User: The target is a BrnT family toxin from Rhizobium.

Target sequence: MKIGGFDWDNGNWPKCGKHGLSKSQIESIFDGDVRVLDDSSDRDEEHRYRGIGKDGDDRYTFIVFCLRRKNRLTLLRPVSARYMHAKEVRHLEQQKA

Starting nanobody, numbered sequentially along the chain: EVQLVESGGGVVQPGGSLRLSCAASGSIDNILAMAWYRQAPGKQRELVALIIDERSFTSADSVKGRFTISRVNAKDTVYLQMNSLRPEDTALYYCYMLLDRDGRQIEYWGQGTLVTVSS

Computed backbone of the complex, before any changes:
Amino acid sequence: MKIGGFDWDNGNWPKCGKHGLSKSQIESIFDGDVRVLDDSSDRDEEHRYRGIGKDGDDRYTFIVFCLRRKNRLTLLRPVSARYMHAKEVRHLEQQKA
Amino acid sequence: EVQLVESGGGVVQPGGSLRLSCAASGSIDNILAMAWYRQAPGKQRELVALIIDERSFTSADSVKGRFTISRVNAKDTVYLQMNSLRPEDTALYYCYMLLDRDGRQIEYWGQGTLVTVSS
């Protein structure tokens, strides 16, 4: 379980899928590299990480996630996900030089 | 109480390598993530690399391909292998660990280790 898997409940689903990604598409992002852009702490609850990854169809996505510990496993908890717009992809690819 | 102790910083020429290490003092459980951050003079602290486990890790674009984060599961130790160092990598590098204690997430920060890349 490379981390123990994913944490889904009524607090993050279907909310995380509101931009049209399924659970399986969101989970597939973490089969590849996720480039963490920054992190932010929620003063009252959980640290969130913002990142860029690709789904199983090689499409760039923005992903926000946090971490939960359950039964000695660390789970990934997706918070939001959306596909990147074409101009965002072009900007990202120019930075790769 | 947990204290993080970094080591491995120093002065190195461009193109050189350093390996930073960080160990937790005391007994810790339930580590969610380990990371390295850096802060150059006059700039905001930035995430350099994050590791959750051996296969769930990532690094900032500016260091991708040059820096590698790793951890030793049995020792609560995190490393940063820094290769092909550049002057812009000059910064104070902080060890970071995120722990789950009783359902709450607690951050621990090291004091920092200075890396200077200059000819």

Expert: All structures and outcomes here are computed predictions of the interface, not measurements.

User: What does glutamate do in place of the binder's Gln105, in CDR3?

Expert: It is predicted to be harmful. Gln105 rests against target Glu46 and hydrogen-bonds to the backbone of target His47 and Leu67, whereas the mutant cannot be placed reliably. Glutamate lacks the amide's hydrogen-bond donor and may be repelled by Glu46. The starting nanobody remains the working design.

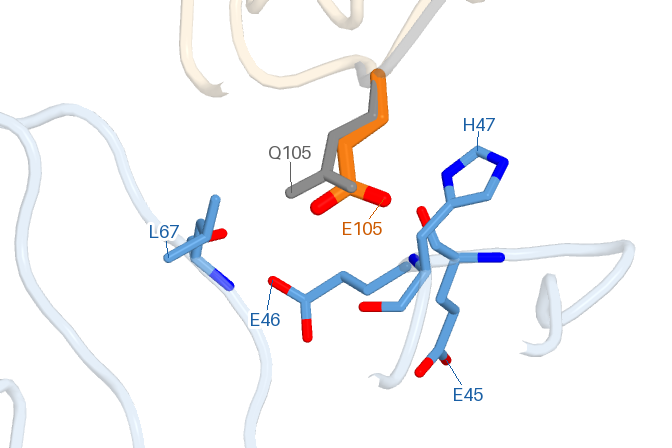
Glutamate (orange) in place of Gln105 (gray), overlaid on the earlier pose, with target Glu45, Glu46, His47 and Leu67 in blue. Throughout, dashed lines are the polar contacts of just the one model drawn; the discussion ignores those that don't recur across predictions.

User: And tyrosine in place of Leu32, in CDR1?

Expert: This mutant scores below the working design. Leucine lies against target Leu67, Arg68 and Arg69, but with tyrosine the binding position is uncertain. The ring may fit that surface poorly, and leucine stays.

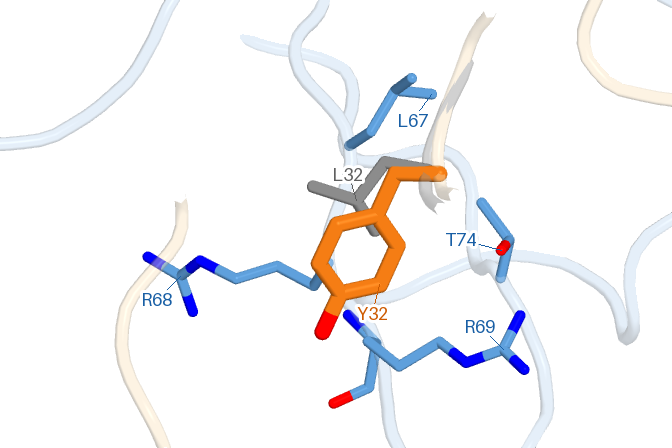
Tyrosine in place of Leu32, overlaid on the earlier pose beside target Leu67, Arg68, Arg69 and Thr74.

User: What about serine in place of Leu98, in CDR3?

Expert: It is predicted to boost binding greatly, and the mutant becomes the working design. Leucine leans on target His47, while serine only grazes target Tyr49. Elsewhere, binder Asn30 meets target Arg69, and hydrogen bonds form from the binder's Ile31 backbone to target Thr74 and from binder Ser59 to target Arg35. Binder Asp61 loses its salt bridge to Arg35. The smaller side chain may let the nanobody settle more comfortably.

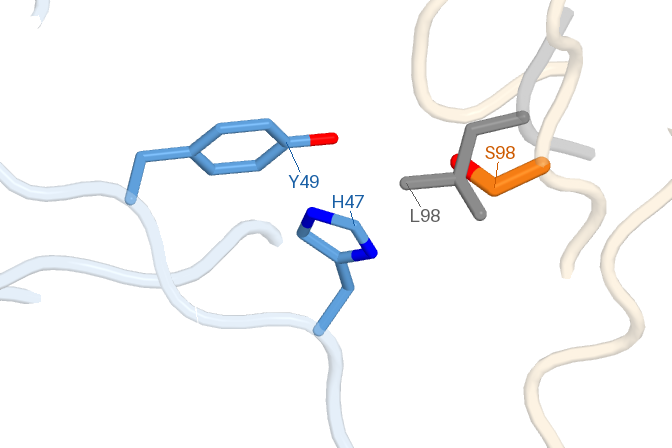
Serine in place of Leu98, with target His47 and Tyr49.

User: How does aspartate fare in place of Leu32?

Expert: The mutant is predicted to bind far more weakly and is dropped. Leucine's fit against target Leu67, Arg68 and Arg69 gives way to no dependable arrangement. Together with the tyrosine result, this suggests that a medium-sized nonpolar side chain matters more here than a charge complementing the arginines.

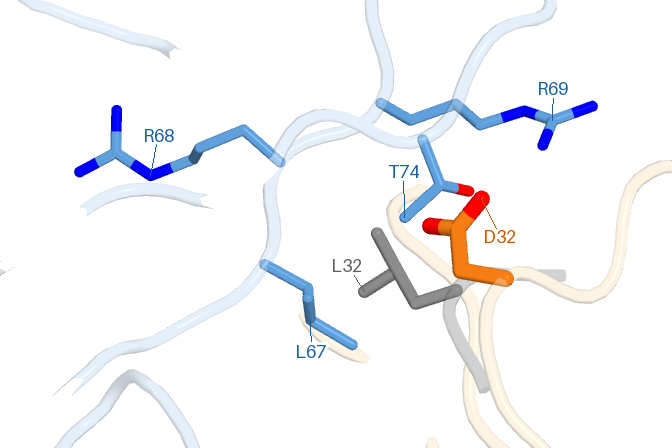
Aspartate in place of Leu32, overlaid on the earlier pose beside target Leu67, Arg68, Arg69 and Thr74.

User: And aspartate in place of Ser59, in CDR2?

Expert: It is predicted to be harmless but no improvement, so serine stays. Ser59 hydrogen-bonds to target Arg35 and pairs backbones with target Val36; aspartate hardly reaches either. Binder Ser56 and Thr58 also lose hydrogen bonds, perhaps offset as binder Tyr37 engages target Asp38 and binder Leu47 meets target Leu37.

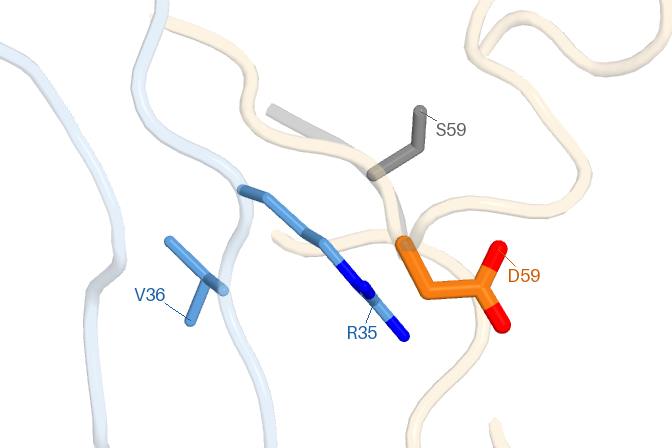
Aspartate in place of Ser59, with target Arg35 and Val36.

User: What about glycine in place of Asn30, in CDR1, with serine in place of Thr58, in CDR2?

Expert: The pair is predicted to diminish binding and is not kept. Glycine gives up most of the contact with target Arg69. Serine retains threonine's hydrogen bond to the target's Val34 backbone and touches Val36 instead of Met1. Binder Asp61 regains its salt bridge, but binder Ile31 loses its bond to target Thr74. Neither substitution can be blamed alone.

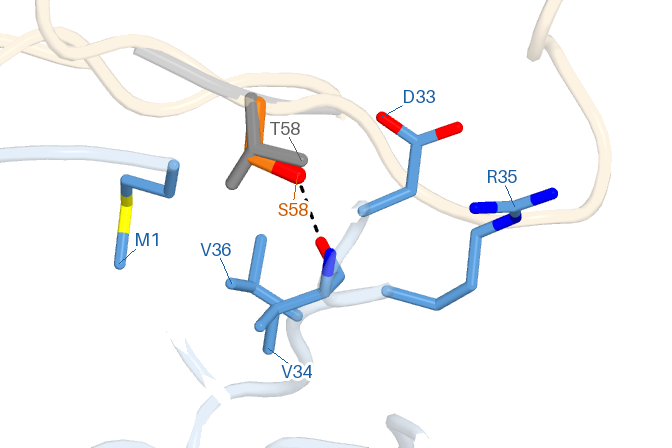
Serine in place of Thr58, with target Met1, Val34, Arg35 and Val36.

User: And glycine in place of Asn30 with leucine in place of Thr58?

Expert: This mutant scores above the working design and replaces it. Glycine again only skims target Arg69, while leucine trades threonine's contacts for packing against target Val34, Val36 and Phe65. Binder Tyr37 and Leu47 gain contacts with target Asp38 and Leu37, respectively, though binder Ser59 loses its bond to target Arg35. Both pairs contain Gly30, so leucine accounts for the advantage over the serine mutant, probably by covering this hydrophobic patch.

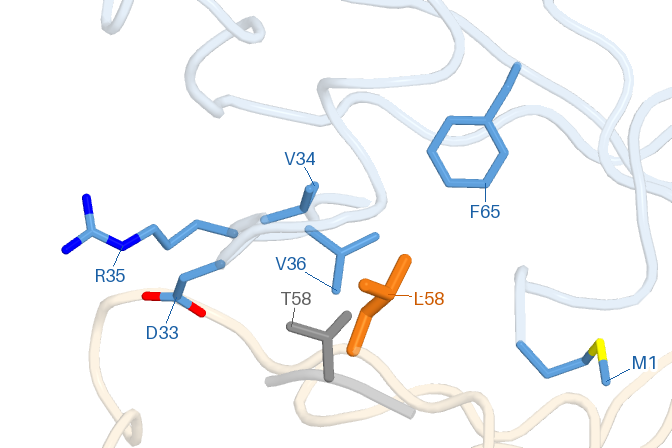
Leucine in place of Thr58, with target Met1, Val34, Val36 and Phe65.

User: What happens with asparagine in place of both Leu58 and Gln105?

Expert: Predicted binding is much weaker, so both are rejected. The mutant has no trustworthy placement. Asparagine may be too polar for target Val34, Val36 and Phe65, and too short to reproduce Gln105's bonds to the target backbone, but the effects cannot be separated.

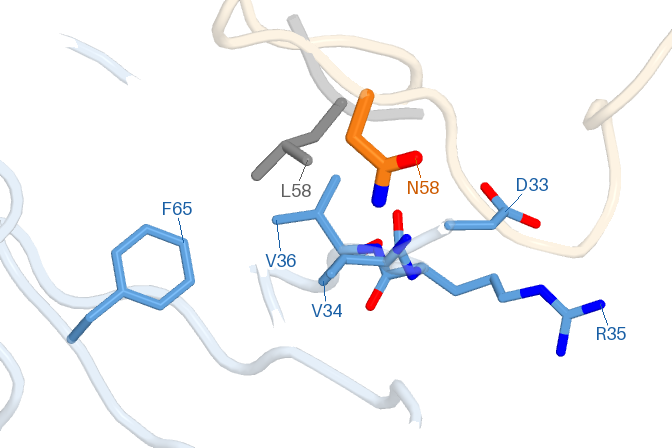
Asparagine in place of Leu58, overlaid on the earlier pose beside target Val34, Val36 and Phe65.

User: How about proline in place of Ser56, in CDR2, with aspartate in place of Gln105?

Expert: Together they are predicted to be very harmful, and neither is kept. Ser56 touches target Ile3 and Gln105 bonds to the target backbone, but the mutant's contacts are unresolved. Proline could distort CDR2, or aspartate could be repelled by target Glu46.

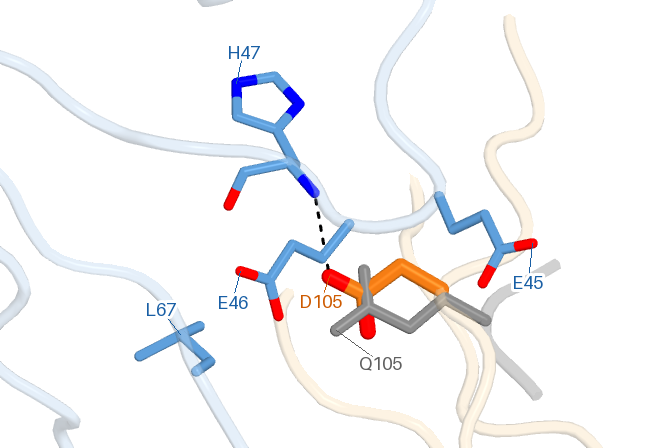
Aspartate in place of Gln105, with target Glu45, Glu46, His47 and Leu67.

User: And glutamine in place of Leu50, in CDR2?

Expert: It scores far below the working design, so leucine stays. Leu50 sits against target Tyr49, whereas glutamine yields no convincing complex. A polar amide is probably a poor partner for that ring.

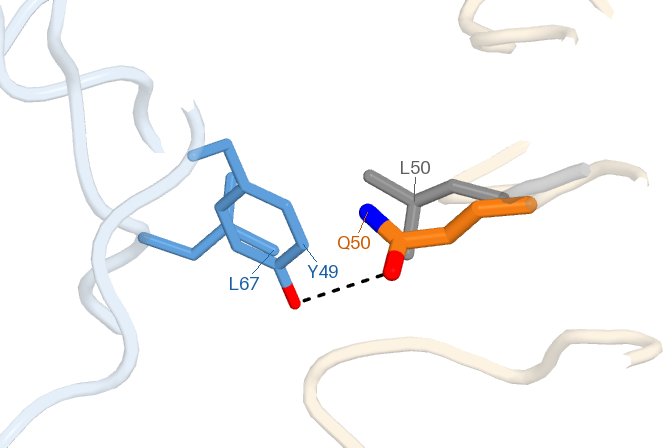
Glutamine in place of Leu50, with target Tyr49 and Leu67.

User: What about threonine in place of Ile31, in CDR1, with isoleucine in place of Ser56?

Expert: This mutant is predicted to bind more weakly and is set aside. Position 31 keeps its backbone hydrogen bonds to target Arg69 and Thr74, but position 56 leaves target Ile3 and just brushes Leu76. Binder Leu32 and Ile52 lose contacts with Thr74, suggesting a loop shift that either substitution could cause.

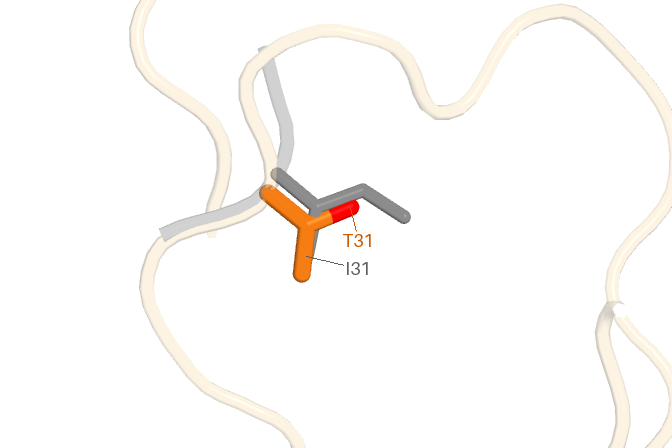
Threonine in place of Ile31, with no target residue close enough to draw.

User: And asparagine in place of Leu50 with glutamate in place of Ser56?

Expert: They are predicted to diminish binding sharply and are discarded. Contacts with target Tyr49 and Ile3 give way to glancing ones with Tyr49 and Met1. Binder Leu32 loses its bond to target Thr74, and binder Tyr37 and Leu47 lose contacts with target Asp38. This fits a nonpolar preference at position 50, although glutamate may contribute.

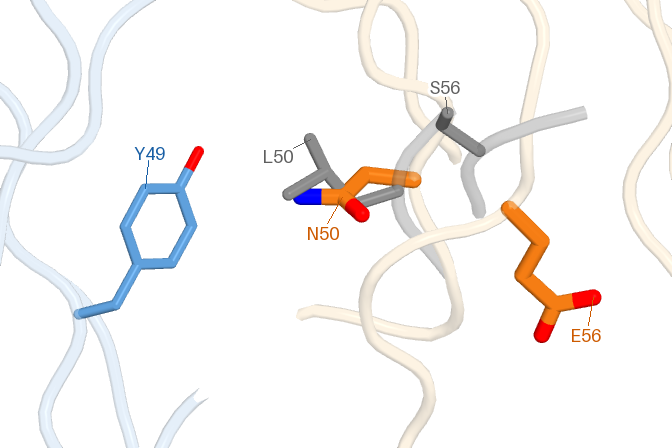
Asparagine in place of Leu50 and glutamate in place of Ser56, with target Tyr49 and the old binder overlaid on the new pose.

User: What does serine do in place of Ala33, in CDR1?

Expert: It scores about level with the working design, which keeps alanine. Both side chains only skim target Leu67, and serine also grazes Tyr49. Binder Tyr37 switches from target Asp38 to Asp39, and binder Leu47 leaves target Leu37. The added hydroxyl seems to find little to do.

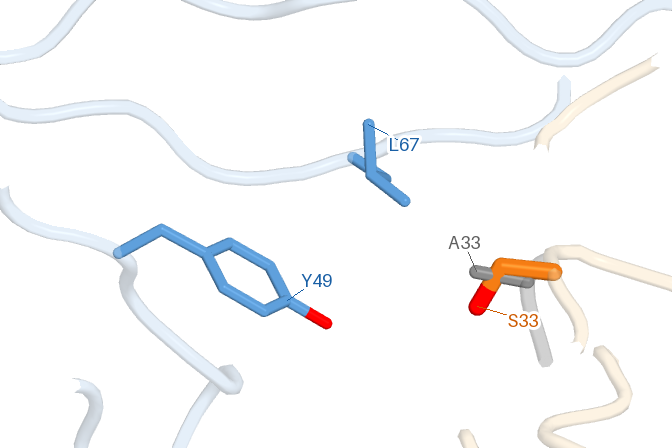
Serine in place of Ala33, with target Tyr49 and Leu67.

User: And glutamate in place of Asp53, in CDR2?

Expert: The mutant is predicted to bind more tightly and becomes the working design. Aspartate has no consistent partner, whereas glutamate lies against target Ile3 and Thr74 and hydrogen-bonds to Thr74's backbone and side chain. The charge is unchanged, so extra reach is the likely reason. Binder Glu54 now pairs backbones with target Lys2, and binder Arg55 engages target Ile3 and Phe30, although binder Leu58 loses its packing against target Val34 and Val36.

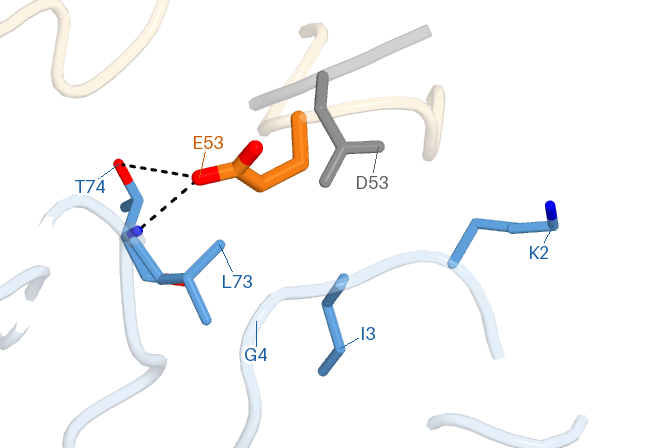
Glutamate in place of Asp53, with target Lys2, Ile3, Gly4, Leu73 and Thr74.

User: How about alanine in place of Gly30?

Expert: It is predicted to be harmless, without a clear gain, so glycine stays. The methyl group rests on target Arg69, which glycine scarcely reaches, but that contact apparently adds little.

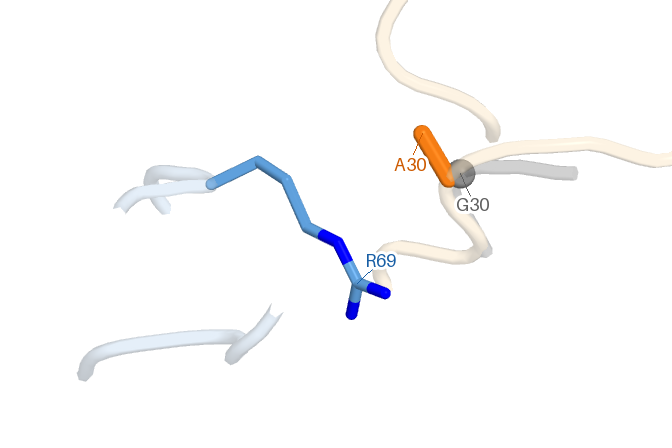
Alanine in place of Gly30, with target Arg69.

User: And asparagine in place of Ile52, in CDR2?

Expert: It scores far below the working design and is not adopted. Isoleucine nestles against target Leu67 and Thr74, while the mutant cannot be positioned with confidence. The amide probably cannot replace that nonpolar contact.

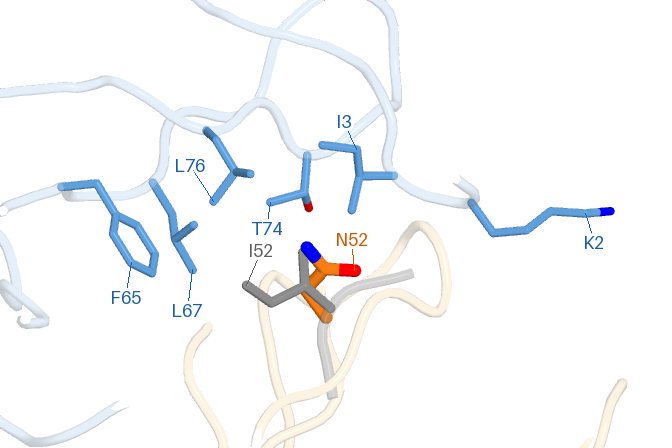
Asparagine in place of Ile52, overlaid on the earlier pose beside target Ile3, Phe65, Leu67, Thr74 and Leu76.

User: Which design is best overall?

Expert: The one carrying Gly30, Glu53, Leu58 and Ser98 scores far above the start, and its interface is predicted with confidence.

Its sequence: EVQLVESGGGVVQPGGSLRLSCAASGSIDGILAMAWYRQAPGKQRELVALIIEERSFLSADSVKGRFTISRVNAKDTVYLQMNSLRPEDTALYYCYMSLDRDGRQIEYWGQGTLVTVSS

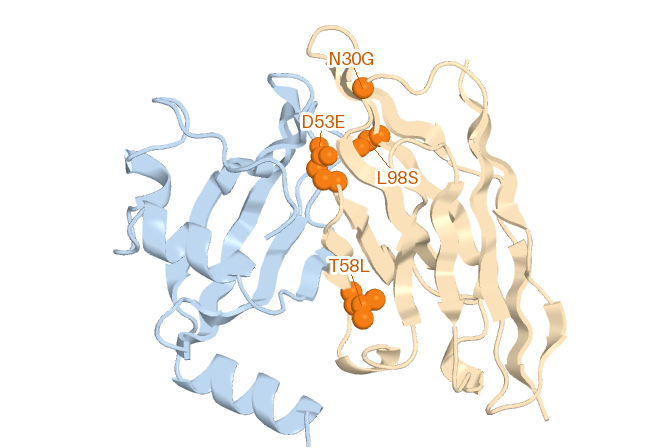
The final complex, with the target pale blue, the binder pale orange and side chains that differ from the start as orange spheres.

User: What does this target want from a binder?

Expert: The predictions favor aliphatic side chains at binder positions 32, 50 and 52, against target Leu67, Tyr49 and their neighbours. They also favor glutamate at 53, long enough to reach target Thr74, glutamine at 105 to hydrogen-bond with the target backbone, and small serine over leucine at 98. Leucine is preferred to serine at 58, though its packing does not persist in the final model.

They argue against polar replacements at 50 and 52, tyrosine or aspartate at 32, and an acid at 105 beside target Glu46. Replacing Ser56 also looks risky, but that evidence comes only from paired substitutions.